# A minibinder against a HipA N-terminal domain

The surface this binder covers combines a strand edge, neighbouring loops and helices rich in leucine. It belongs to a HipA N-terminal subdomain 1 domain-containing protein from Burkholderiales, and the 79-residue binder meets it with three strands.

Target sequence: MNERVLQAYINDVLIGTLHEANGLWGFQYSHAWLENPNCYALSPHLPLTPNLVMDGATQRPVQWYFDNLLPEEGQRSLLAADAKIDRADAFGLLAYSGHATVFGN

Starting binder: VKVRRLYTGIMRVEDPDGELLEEFPFSILVESESDSEDSLYRQFRRLLREYFRKVLRRVRKKYPGKSFRIFIDFIILKA

Predicted structure:
């Protein structure tokens, strides 16, 4: 399967679903977030909309926002080594970070 | 033998009317010899407070005399 999917939460509220297939990222806000009186757009380039926001070849607002949540330089490399994946694989690093205790169960 | 955990989020600074003034994303990687959730979270809180102090100093310098509120939102991504 070529598609990867992550559920995004802010303070335990599901805000949306993050998608990646063949290097192209997409994000869709949840109905729960859009109906939340305290909701906000994650970025000026990720407006509040019920529609899927898809990255293109040159403009990648979804990937840019979420990649920016990852640590830089040496800490990113440490994380990548722990996860046993390429440090360039931002989606994989985000997925690994969601399993913070990583005892794997 | 070391356990590492990444805490991610954003510090949002608003004026009293609720308008956004600044945003400061954070990525705090904590490391512990112990796999205790309390130990990892305590270390995270200490590092977060240090970062918060830096954010506060920067905002006060940029907006001298201005009232504002800082909100800390934690962002988690799960498979």

All structures and changes in binding here are computed predictions, not measurements. Each trial alters the running best and is compared with it. Substitutions are always in the binder and carry forward only where stated.

## Trial 1

Q: The binder's Val1 sits in a loop with no steady target contact. What does Val1Ser do?

A: It is predicted to be harmless. Serine finds no partner either, which probably explains the indifference.

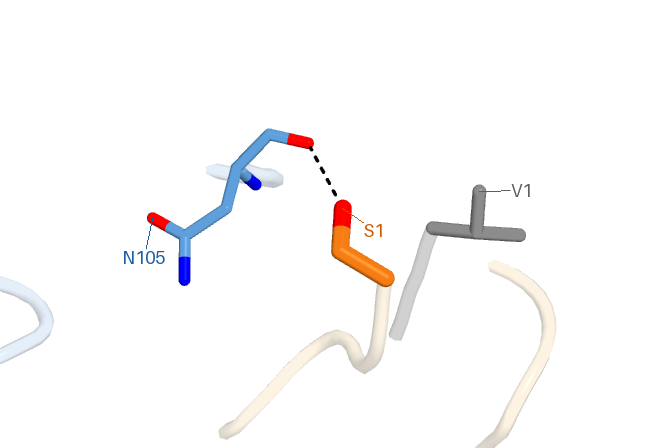
Val1Ser near target Asn105, with the old side chain gray, the new one orange and target residues blue. Only one of the repeated predictions is pictured each time, with dashes for its possible hydrogen bonds; the description keeps to bonds found in a majority of the models.

## Trial 2

Q: Thr8, in the binder's first strand, rests against target Leu69. How does Thr8Asn fare?

A: It is predicted to bind better and becomes the running best. Asparagine keeps the contact and adds a hydrogen bond to Leu69's backbone. Its longer reach probably lets it satisfy a polar group beside a nonpolar side chain.

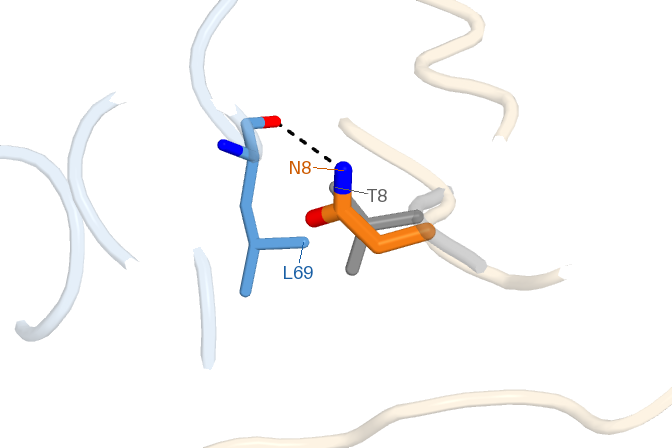
Thr8Asn with target Leu69.

## Trial 3

Q: The binder's third strand sets Ile75 against target Ile10 and Leu69. What follows from Ile75Met?

A: Predicted binding is much weaker. Methionine keeps Ile10 but trades Leu69 for Leu42, and the binder shifts. This spot seems to need a particular shape as well as hydrophobicity.

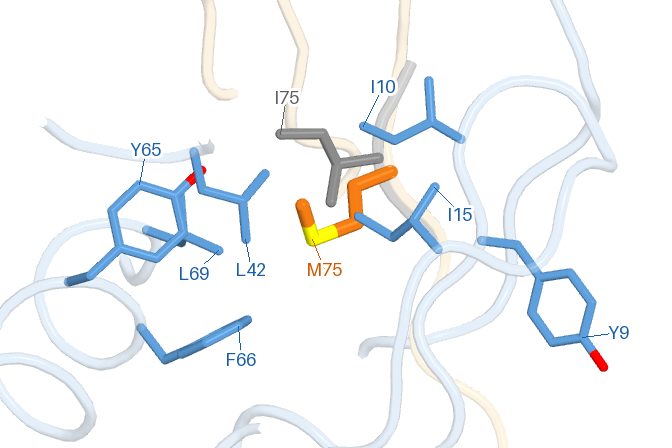
Ile75Met amid target Ile10, Leu42 and Leu69.

## Trial 4

Q: The binder's loop residue Leu20 and second-strand Pro25 lack steady contacts, while third-strand Leu77 touches target Leu6, Ala8, Phe66 and Leu94. What about Leu20Ile/Pro25Thr/Leu77Val?

A: Predicted binding is about the same. Ile20 stays uninvolved, while Thr25 meets target Tyr65 and hydrogen-bonds to Asn68. The shorter Val77 retains only Leu6 and Phe66. Gains and losses may cancel.

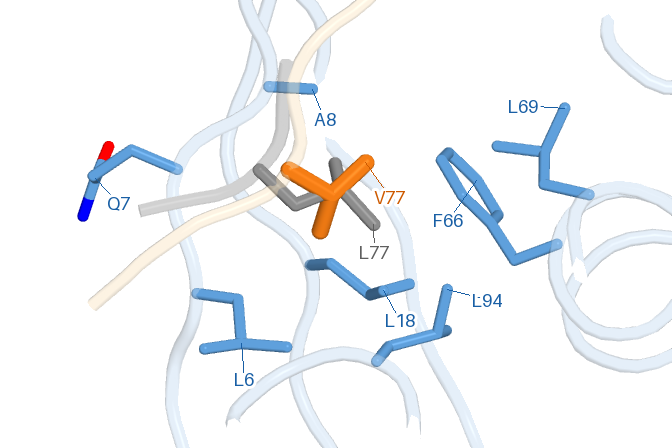
Leu77Val among target Leu6, Ala8, Phe66 and Leu94.

## Trial 5

Q: Lys2, in the binder's first strand, has no lasting target contact. Does Lys2Ile matter?

A: It is expected neither to help nor to hurt. Isoleucine also makes no steady contact, so its hydrophobicity apparently goes unused.

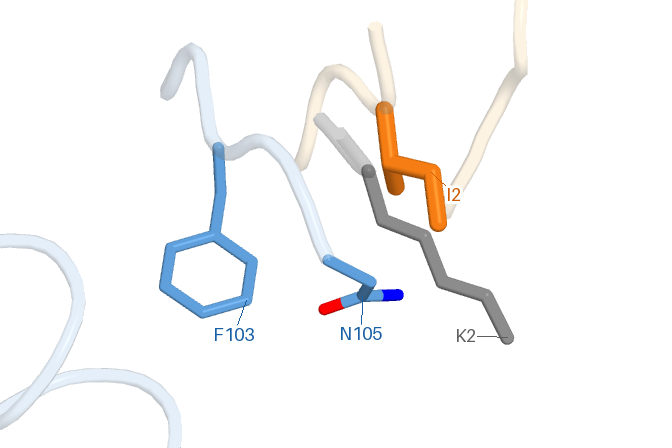
Lys2Ile near target Phe103 and Asn105.

## Trial 6

Q: The binder's last residue, Ala79, grazes target Val5 and Leu6. What does Ala79Lys bring?

A: Predicted binding hardly changes. Lysine brushes the same pair and Ala95, probably too lightly to matter.

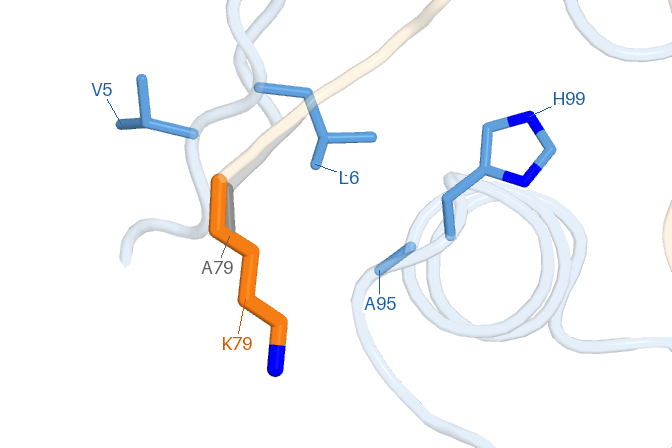
Ala79Lys near target Val5, Leu6 and Ala95.

## Trial 7

Q: Glu23, in the binder's second strand, holds no steady target contact. How does Glu23Ile compare?

A: It is predicted to strengthen binding and joins Asn8 in the running best. Isoleucine lies against target Tyr40 and Leu42, and the binder's Ile10 also reaches Tyr40. A nonpolar side chain probably covers this patch better than a charged one.

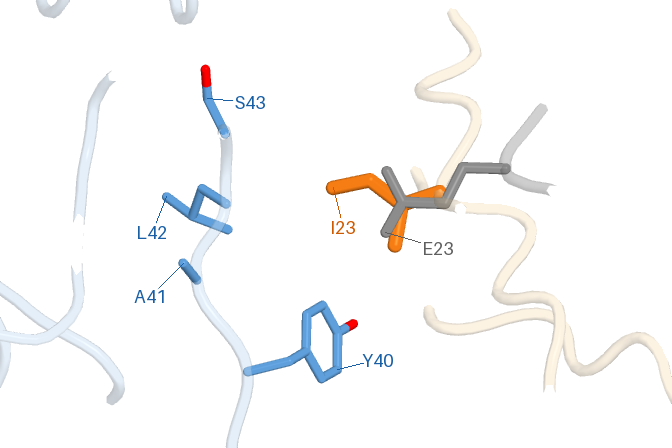
Glu23Ile beside target Tyr40 and Leu42.

## Trial 8

Q: The binder's first-strand Arg4 forms a salt bridge with target Asp82, touches Leu78 and Val102, and pairs with Val102's backbone. Second-strand Leu29 contacts target Pro71 and Gln75, and third-strand Ile72 grazes Asn11. What does Arg4Glu/Leu29Ile/Ile72Thr do?

A: The variant is predicted to bind far worse. Glu4 keeps only Val102, and the binder's Asn8 loses its hydrogen bond, while Ile29 and Thr72 keep their predecessors' contacts. Putting a negative charge near Asp82 is a plausible cause, though it is not isolated.

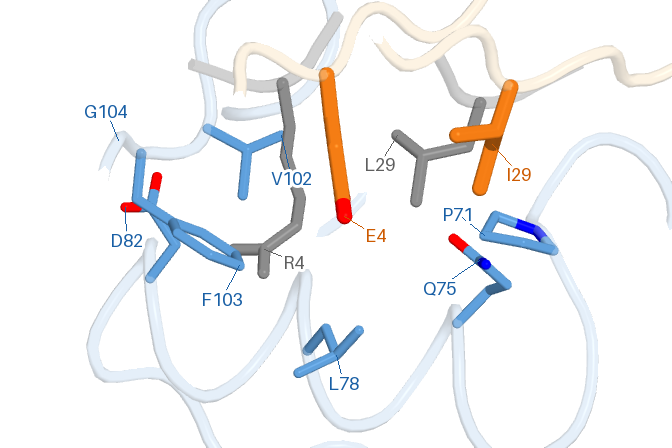
Arg4Glu/Leu29Ile with target Pro71, Gln75, Leu78, Asp82 and Val102.

## Trial 9

Q: Lys78, in the binder's third strand, pairs backbones with target Gln7 and leans on Tyr9. What comes of Lys78Gln?

A: The substitution is predicted to be harmless. Glutamine preserves both interactions, suggesting that the charge is dispensable.

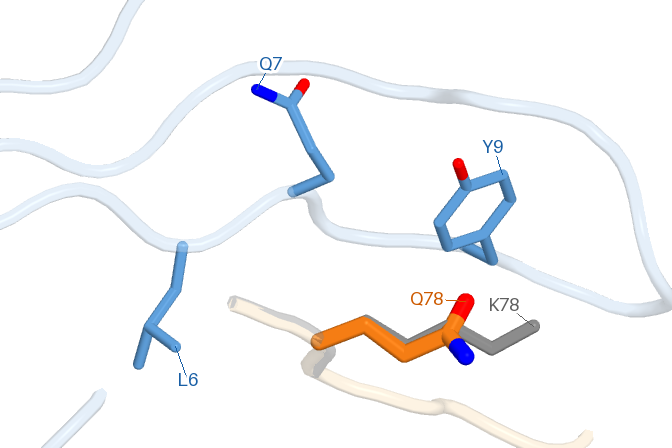
Lys78Gln beside target Gln7 and Tyr9.

## Trial 10

Q: The binder's first-strand Arg5 hydrogen-bonds to target Thr101. In the second strand, Ile23 covers target Tyr40 and Leu42, and Ser27 touches Leu69 and bonds to its backbone. How does Arg5Ser/Ile23Tyr/Ser27Trp fare?

A: Together they are expected to hurt greatly. Ser5 only skims Thr101, Tyr23 moves to target Ser43, Pro44 and Tyr65, and Trp27 spreads over Leu69, Leu70, Pro71 and Gln75, bonding to Leu70's backbone instead. The binder's Asp73 and Phe74 each lose a hydrogen bond to target Asn11. The bulky rings may disturb the strand pairing, but blame cannot be divided.

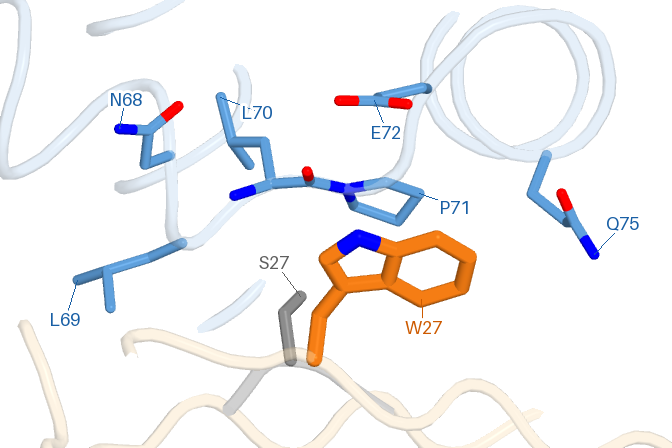
Ser27Trp against target Leu69, Leu70, Pro71 and Gln75.

## Trial 11

Q: The binder's Leu29 lies against target Pro71 and Gln75. What is the effect of Leu29Lys?

A: It is predicted to weaken binding sharply. Lysine keeps only Gln75, and the salt bridge from binder Arg4 to target Asp82 disappears. A charged side chain is probably a poor cover for proline's nonpolar ring.

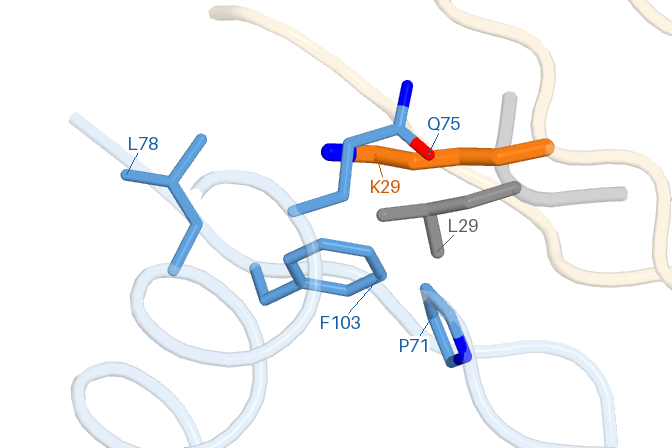
Leu29Lys near target Pro71 and Gln75.

## Trial 12

Q: Asp73, in the binder's third strand, touches target Ile10 and hydrogen-bonds to Asn11 and Tyr40. What happens with Asp73Leu?

A: Predicted binding is far weaker. Leucine contacts Ile10 and Tyr40, but its side chain cannot hydrogen-bond, and the binder's Ile10, Ile23 and Ser27 each lose a contact. Aspartate's bonds probably anchor this region.

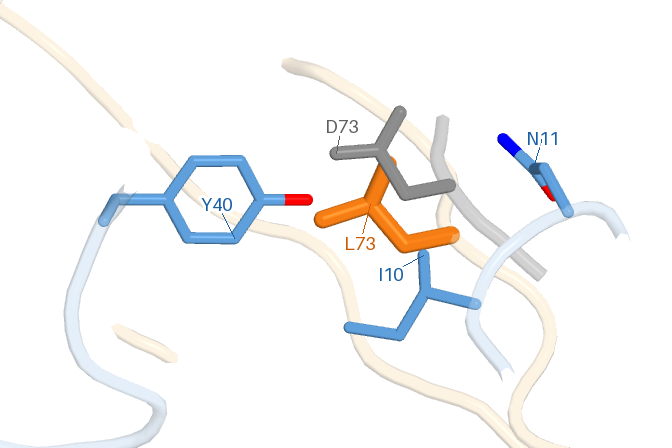
Asp73Leu with target Ile10, Asn11 and Tyr40.

## Trial 13

Q: In the running best, Ile75 presses against target Leu69. How does Ile75Thr do?

A: It is predicted to be very harmful. The smaller, more polar threonine only brushes target Tyr9, Ile10 and Leu69. Like methionine, it gives up firm contact with Leu69, which suggests that this fit matters.

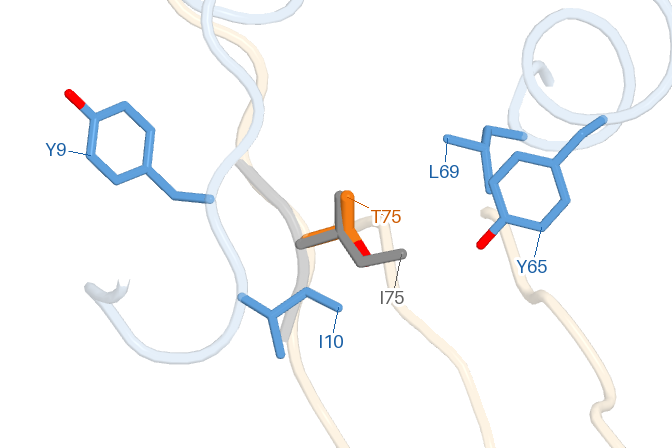
Ile75Thr near target Tyr9, Ile10 and Leu69.

## Trial 14

Q: The binder's Lys78 still engages target Gln7 and Tyr9. What about Lys78Val?

A: Predicted binding stays level. Valine keeps both interactions, as glutamine did. Backbone pairing, available to all three residues, probably matters most here.

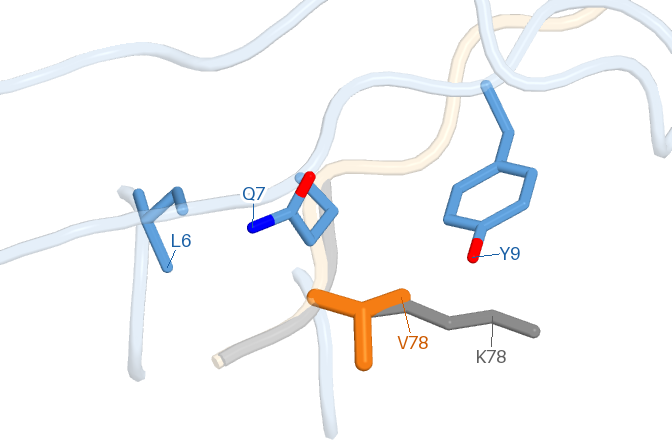
Lys78Val beside target Gln7 and Tyr9.

## Trial 15

Q: The binder's Arg4 engages target Leu78, Asp82 and Val102; Leu29 meets Pro71 and Gln75; and Leu77 sits among Leu6, Ala8, Phe66 and Leu94. What does Arg4Ile/Leu29Tyr/Leu77Ser do?

A: It is predicted to bind much worse, and the binder cannot be placed reliably, so its new contacts are unknown. Removing the salt-bridging charge, enlarging residue 29 and putting serine in a hydrophobic pocket could each contribute.

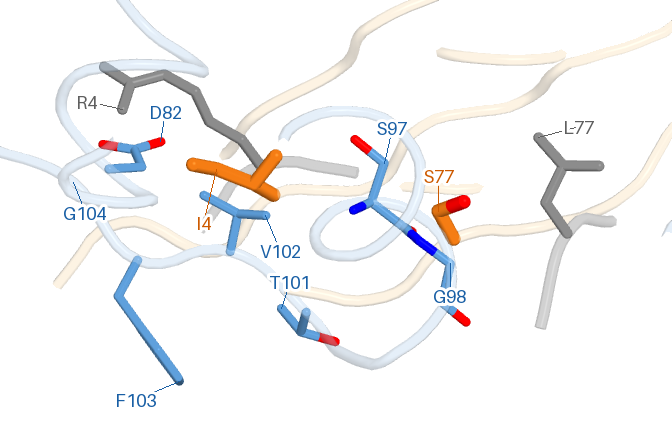
Leu77Ser and Arg4Ile laid onto the earlier design's pose, with target Asp82, Ser97 and Val102.

## Trial 16

Q: The binder's second-strand Glu31 grazes target Leu78. In the third strand, Phe74 bonds through its backbone to target Asn11, and Ile76 pairs backbones with Tyr9. How does Glu31Ser/Phe74Thr/Ile76Arg compare?

A: The set is expected to help and becomes the running best. Ser31 has no steady contact. The backbone bonds persist, Thr74 adds hydrogen bonds to Asn11, and Arg76 forms a salt bridge with target Asp12. Matching this polar loop probably explains the gain, though no substitution is tested alone.

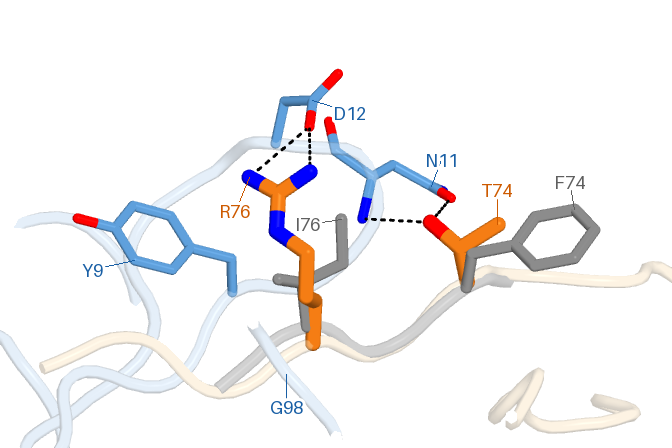
Phe74Thr/Ile76Arg with target Tyr9, Asn11 and Asp12.

## The final design and what the target wants

The best design overall carries Thr8Asn/Glu23Ile/Glu31Ser/Phe74Thr/Ile76Arg. It is predicted to bind far better than the start, with a confidently modelled interface.

Final binder: VKVRRLYNGIMRVEDPDGELLEIFPFSILVSSESDSEDSLYRQFRRLLREYFRKVLRRVRKKYPGKSFRIFIDTIRLKA

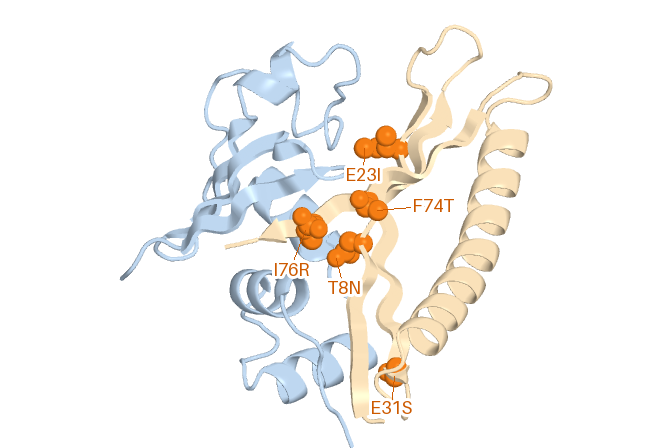
The final complex, with the target pale blue, the binder pale orange and side chains that differ from the start as orange spheres.

The predictions favor a binder strand that pairs, through positions 74, 76 and 78, with target Asn11, Tyr9 and Gln7. They favor nonpolar binder side chains on nonpolar patches: Ile75 at Leu69, Ile23 at Tyr40 and Leu42, and Leu29 at Pro71. Leu77 fills the pocket by target Phe66, though valine is tolerated alongside other changes.

Polar binder residues are favored where they have partners: Asn8 at Leu69's backbone and Asp73 at Asn11 and Tyr40. Evidence from combined substitutions also supports Thr74 at Asn11, Arg76 at Asp12 and Arg4 at Asp82.

The predictions disfavor methionine or threonine at binder position 75, lysine at 29 and leucine at 73. Less certainly, they argue against large rings at 23 and 27, serine at 77 and losing the positive charge at 4. Positions 1, 2 and 79, and the side chain at 78, tolerate the substitutions tried.